User: What chemical problem does this site on the Tol-pal system protein YbgF pose for a nanobody?

Model: Its helices present aromatic and aliphatic side chains among charged ones, so a binder has to cover greasy surface while accommodating nearby charges. All structures and outcomes here are computed, and none is measured.

User: The target is: MELFEASRYAEALESFRELIISYPEGAYSADAYFWSGELYLVQQLFEDAREHYLVVVEKFIDHPRVADSLFKLGVLERALMNDQIANSYFSRVISEYPDTGAAELAKKSIEASNQKPN

The starting nanobody, numbered sequentially along its chain, is: QVQLVESGGGLVQAGGSLRLSCAASGLTVSDYALGWFRQAPGKEREFVAAIIFGDFTFYADSVKGRFTISRDNSKNTQYLQMNSLKPEDTAVYYCAATRDFIRSLRGEYDYWGQGTQVTVSS

Co-folded model of the target and the binder:
Amino acid sequence: MELFEASRYAEALESFRELIISYPEGAYSADAYFWSGELYLVQQLFEDAREHYLVVVEKFIDHPRVADSLFKLGVLERALMNDQIANSYFSRVISEYPDTGAAELAKKSIEASNQKPN
Amino acid sequence: QVQLVESGGGLVQAGGSLRLSCAASGLTVSDYALGWFRQAPGKEREFVAAIIFGDFTFYADSVKGRFTISRDNSKNTQYLQMNSLKPEDTAVYYCAATRDFIRSLRGEYDYWGQGTQVTVSS
């Protein structure tokens, strides 16, 4: 896989921006925001990632991506060493979206943060 | 159990066209990032095309303008339309699927078909 990743990240972000501009409340806009957040997060562009996940949580309240976005906000805050904030997001996923894959991952993330070296 | 089954390969003259199909069972194609890859003898497998949510598509430079990936959610099937075929397109073609869109952009897929041979004669 040569330069596949770099060119595909940029192409995907541009495509998502175009969809959001053209259809800001369209059927795929929450997914576009979520996956833009993922692309920023994997590149460690934390402020951009947070911004995009928060749009899902705040503007797409009933969308299935809300649970995923809350979990990723927790992951993001954990990467910034903000463990209390991260666990707050994880707890929110567990309490508000208990029957989701995001909730299961959030439980594991809280359990992992409770492990201490001997 | 997830299965992906390719069909539509064969022998075709240069300049011709083929349409590959990939029927899925055990997953719903609308929930997945879908892709096509190919492997020529003695070469590593390479990315050809991908389609994700919202029908956004991505292509390798070598096939842009000639190949089109698509899907039909009602048939749980993805397709690769290959036009203006060249001898360089000769390979075994594999379809693939993953839920993780980021991994799909890296060429990392969870489920793979067994492949269909495409041979383009000059």

What happens with the binder replacements Phe53→Leu, Phe56→Trp, Asp100→Leu and Arg106→Leu?

Model: Together they are predicted to be very harmful. In the starting design, CDR2's Phe53 lies against target Phe16, Tyr28, Asp31, Ala32 and Trp35, while Phe56 covers target Ser15, Phe16 and Leu19. In CDR3, Asp100 grazes target Trp35 and Arg106 meets target Glu5. The candidate has no reliable placement, and no single replacement can be blamed.

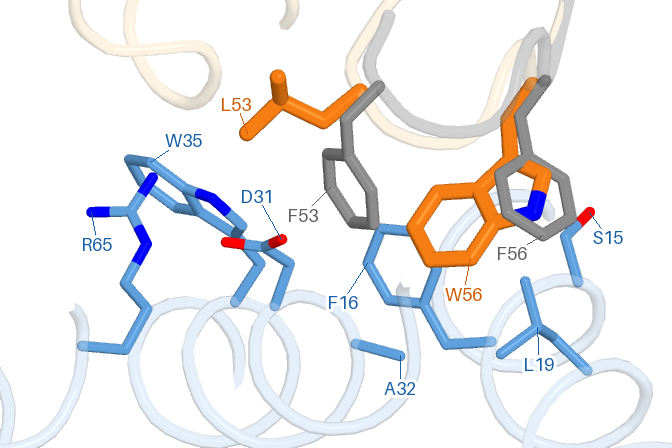
Phe56→Trp and Phe53→Leu are overlaid on the earlier pose near target Phe16, Leu19 and Trp35, with old side chains gray, new ones orange and target residues blue. In every panel, a dashed line is a polar contact in that particular model; some don't hold up in repeat predictions, and the text doesn't count them.

User: What about Ser104→Thr alone, in CDR3?

Model: That candidate is far less likely to bind, by the model, and cannot be placed with confidence. Ser104 has no lasting contact with the target, so contacts don't explain this. Threonine's branching might disturb the loop.

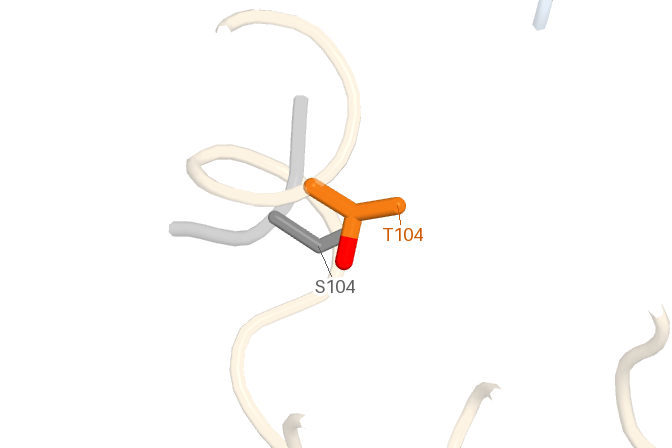
Ser104→Thr is shown with no target residue close enough to draw.

User: And Thr57→Ser, Phe101→Asn, Arg106→Gly and Gly107→Leu?

Model: This set is predicted to be strongly harmful. Binder Phe101 sits among target Ala12, Phe16, Trp35 and Leu39, a greasy patch that would seem ill suited to polar asparagine. But the candidate also removes the arginine beside target Glu5 and alters two peripheral positions, and its pose is too uncertain to separate the causes.

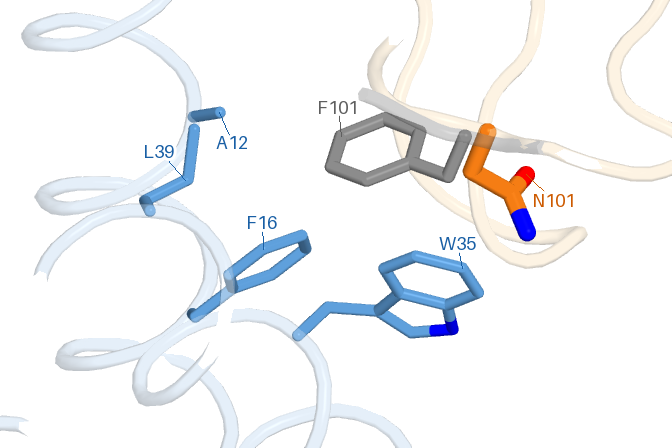
Phe101→Asn is overlaid on the earlier pose beside target Ala12, Phe16, Trp35 and Leu39.

User: How do Asp100→Glu, Phe101→Tyr, Leu105→Phe and Arg106→Lys fare?

Model: Binding becomes much less likely, by the model. Binder Leu105 originally rests against target Arg8 and Tyr9. The charges are preserved, but three of these CDR3 side chains grow, which may crowd the interface. No dependable pose emerges to confirm that.

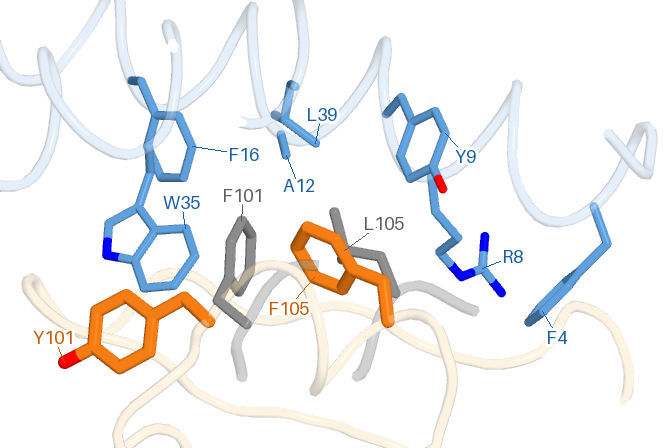
Leu105→Phe and Phe101→Tyr appear with target Arg8, Tyr9, Phe16 and Trp35.

User: What does Gly54→Glu do in CDR2?

Model: It is predicted to be very harmful. The glycine only brushes target Tyr28, and the glutamate version finds no convincing position. The loop may need glycine's flexibility, or the site may not accept an added charge here.

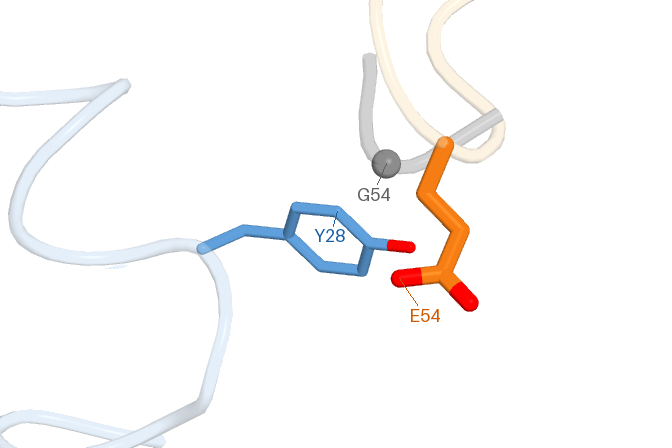
Gly54→Glu is overlaid on the earlier pose near target Tyr28.

User: Suppose the binder takes Ile52→Arg, Phe56→Trp, Tyr59→Ile and Arg106→Thr?

Model: It is then far less likely to bind, by the model. Ile52 and Phe56 both touch target Phe16, so charge and extra bulk arrive at a hydrophobic spot. That could be the trouble, but the other replacements come along too, and the new contacts cannot be trusted.

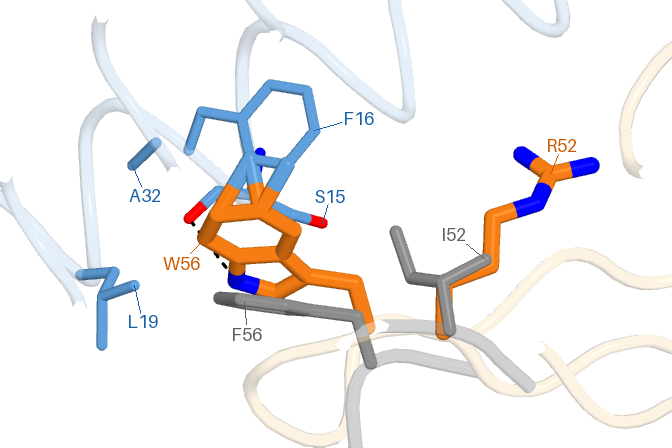
Phe56→Trp and Ile52→Arg are shown near target Ser15, Phe16, Leu19 and Ala32.

User: And Arg106→Ser by itself?

Model: It is predicted to be harmless, with no clear gain. Serine still touches target Glu5, suggesting that the positive charge is dispensable in this setting. Binder Phe101 picks up target Glu38 and binder Leu105 picks up target Ala12, while CDR2 loses contacts with target Phe16 and Tyr28. The starting design remains the running best.

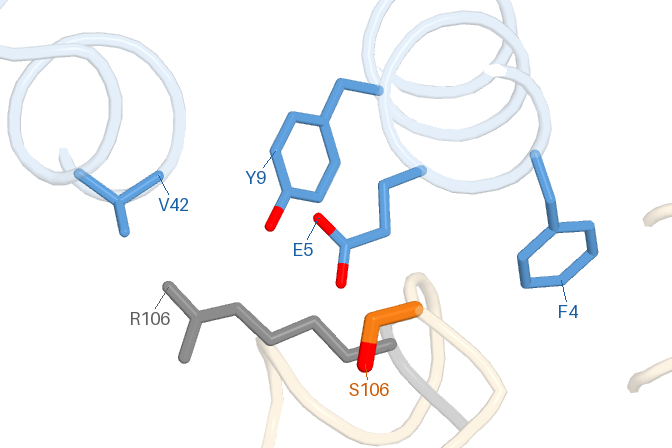
Arg106→Ser appears with target Phe4, Glu5, Tyr9 and Val42.

User: What about Phe58→Leu in CDR2?

Model: This candidate is less likely to bind, by the model. The phenylalanine lies over target Glu11 and Ala12, whereas the leucine version has no trustworthy pose. A broad, flat ring probably covers this stretch of helix better.

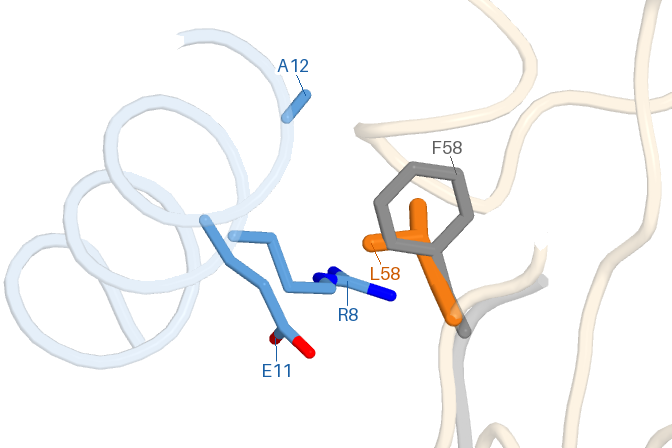
Phe58→Leu is shown beside target Arg8, Glu11 and Ala12.

User: How does Phe53→Trp turn out?

Model: It is predicted to be very helpful. Tryptophan keeps the same target neighbors, Phe16, Tyr28, Asp31, Ala32 and Trp35, although binder Phe101 loses target Ala12. The larger ring system plausibly fills this aromatic patch more completely. This candidate becomes the running best, and Trp53 is carried forward.

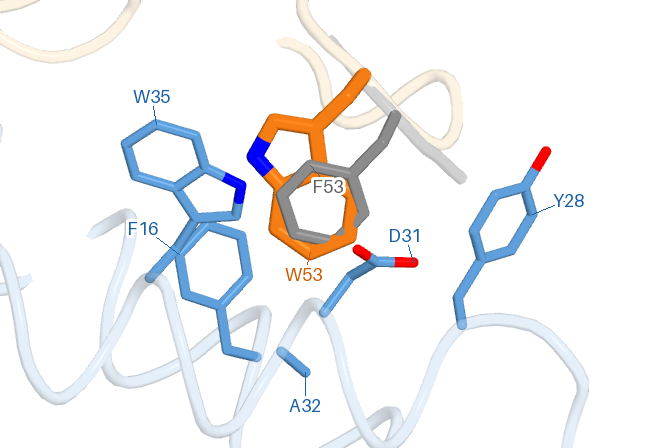
Phe53→Trp appears among target Phe16, Tyr28, Asp31, Ala32 and Trp35.

User: On that background, what does Phe101→Leu do?

Model: It leaves the nanobody much less likely to bind, by the model. The ring contacts target Phe16, Trp35 and Leu39, and with leucine the complex is no longer reliably placed. A smaller side chain may leave a gap in this particular arrangement.

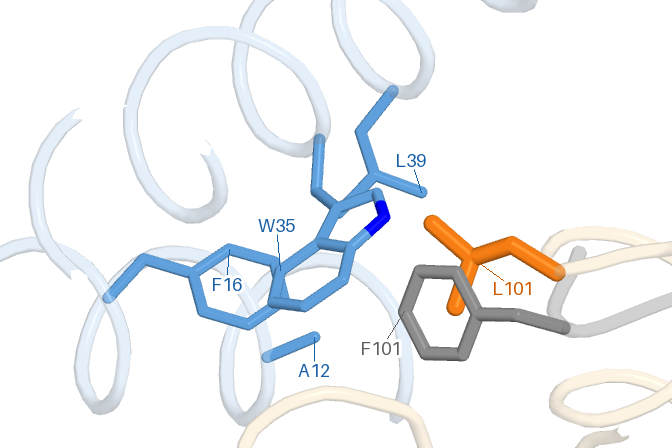
Phe101→Leu is shown with target Ala12, Phe16, Trp35 and Leu39.

User: And Ile102→Ala, next door in CDR3?

Model: That replacement is predicted to be strongly harmful. Isoleucine leans on target Trp35 and Leu39, and alanine yields no credible pose. Its lone methyl group presumably cannot bury enough of that hydrophobic surface.

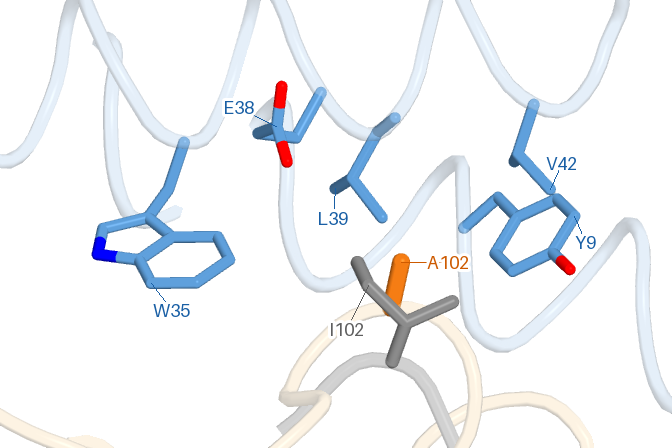
Ile102→Ala appears near target Trp35, Glu38, Leu39 and Val42.

User: What about Phe56→Lys?

Model: By the model, binding is far less likely. The binder gives up a ring against target Ser15, Phe16 and Leu19 for a flexible, charged chain, and its position becomes uncertain. Lost hydrophobic cover, with nothing to compensate here, is a reasonable guess.

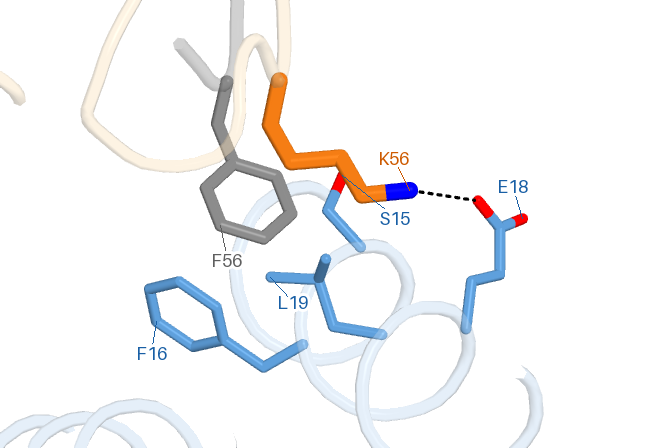
Phe56→Lys is shown beside target Ser15, Phe16, Glu18 and Leu19.

User: How do Thr57→Ser, Ile102→Thr, Leu105→Ile and Gly107→Arg do together?

Model: They are predicted to be very harmful. In the running best, Ile102 touches target Trp35 and Leu39, and Leu105 touches target Arg8, Tyr9 and Leu39. Making one more polar and reshaping the other could loosen CDR3's hold, but no replacement is isolated and no firm pose results.

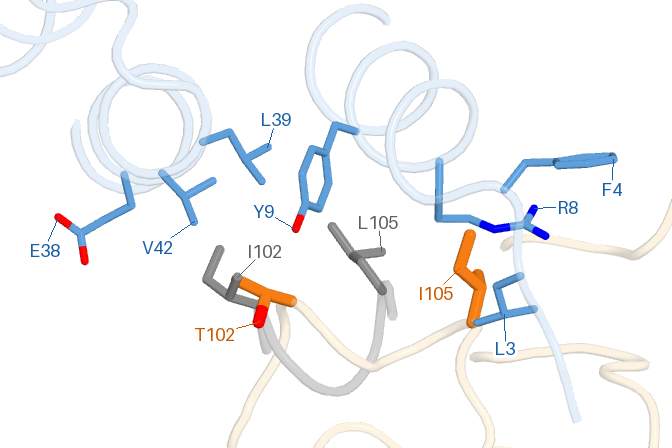
Leu105→Ile and Ile102→Thr are overlaid on the earlier pose near target Arg8, Tyr9, Leu39 and Val42.

User: And Phe56→Lys, Tyr59→Ile, Phe101→Leu and Ser104→Ala?

Model: This combination is predicted to be helpful, and it becomes the running best with all four carried forward. The pose shifts. Binder Lys56 forms a salt bridge with target Glu11 and still touches target Ser15, while binder Leu101 keeps target Phe16, Trp35 and Leu39. Ile59 and Ala104 make no stable contact.

Elsewhere, the backbone of binder Leu105 gains a hydrogen bond to target Arg8, and binder Arg106 gains one to target Tyr9. Binder Ile52 and Trp53 leave target Phe16, and Trp53 also leaves target Ala32. Lys56 and Leu101 are each predicted to be very harmful alone, so their fit seems to depend on the shifted pose. No single replacement can take the credit.

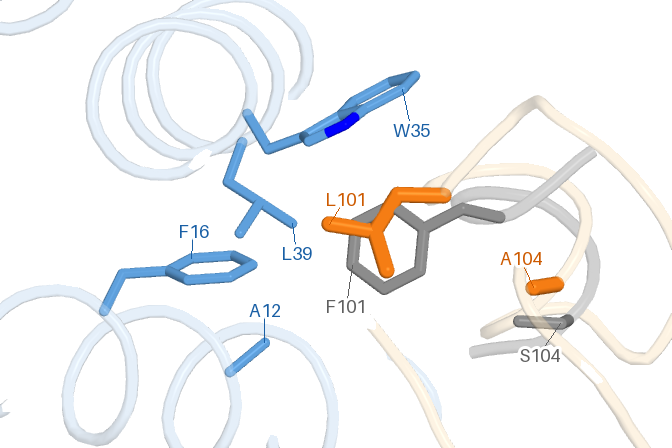
Phe101→Leu and Ser104→Ala appear with target Ala12, Phe16, Trp35 and Leu39.

User: From there, what does Leu105→Ile do?

Model: The candidate is much less likely to bind, by the model. Isoleucine still touches target Arg8 and Tyr9, but the backbone hydrogen bond disappears. So do the Lys56 salt bridge and the packing of binder Phe58 against target Arg8 and binder Arg106 against target Glu5. New CDR2 contacts with target Ala12, Phe16 and Leu19 apparently don't compensate. Branching nearer the backbone may nudge the nanobody off its polar partners.

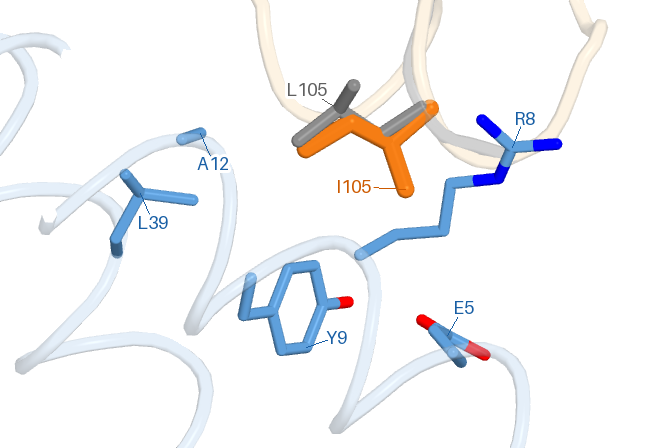
Leu105→Ile is shown near target Glu5, Arg8, Tyr9, Ala12 and Leu39.

User: And Leu101→Trp?

Model: It is predicted to be strongly harmful. Leucine nestles against target Phe16, Trp35 and Leu39, while tryptophan gives no dependable placement. The double ring is probably too bulky for that space.

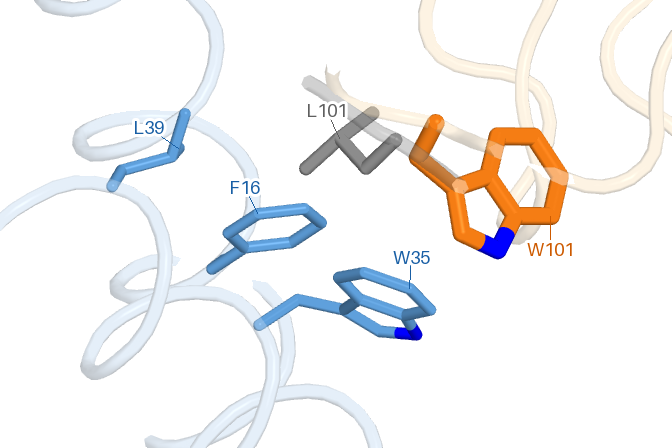
Leu101→Trp appears beside target Phe16, Trp35 and Leu39.

User: Which design is best overall?

Model: The one carrying Phe53→Trp, Phe56→Lys, Tyr59→Ile, Phe101→Leu and Ser104→Ala. By the model it is far more likely to bind than the start, though confidence in its interface is only moderate.

Its sequence is: QVQLVESGGGLVQAGGSLRLSCAASGLTVSDYALGWFRQAPGKEREFVAAIIWGDKTFIADSVKGRFTISRDNSKNTQYLQMNSLKPEDTAVYYCAATRDLIRALRGEYDYWGQGTQVTVSS

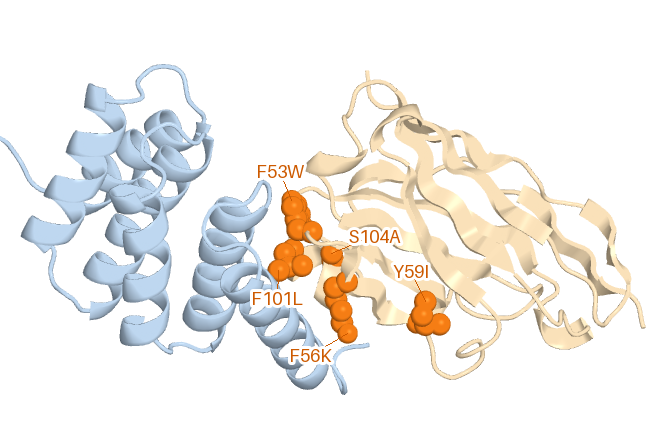
The whole final complex shows the target in pale blue and the binder in pale orange, with side chains that differ from the start as orange spheres.

User: So what does this target want from a binder?

Model: The predictions favor a closely fitted hydrophobic center. On the binder, that means tryptophan at 53 against target Asp31 and Trp35, and phenylalanine at 58 over target Arg8 and Glu11. Position 101 needs a hydrophobic side chain sized to the pose, facing target Phe16, Trp35 and Leu39: phenylalanine originally, leucine after the shift. Isoleucine at 102 covers target Glu38, Leu39 and Val42, and leucine at 105 sits against target Arg8 and Tyr9.

At the rim, the favored design pairs binder Lys56 with target Glu11, and binder Arg106 with target Glu5 and Tyr9. Lys56 and Leu101 are supported only as part of their combination. The predictions argue against shrinking binder positions 58 or 102, putting tryptophan at 101 or isoleucine at 105, and introducing Glu54 or Thr104, even though those last two positions make little or no contact with the target.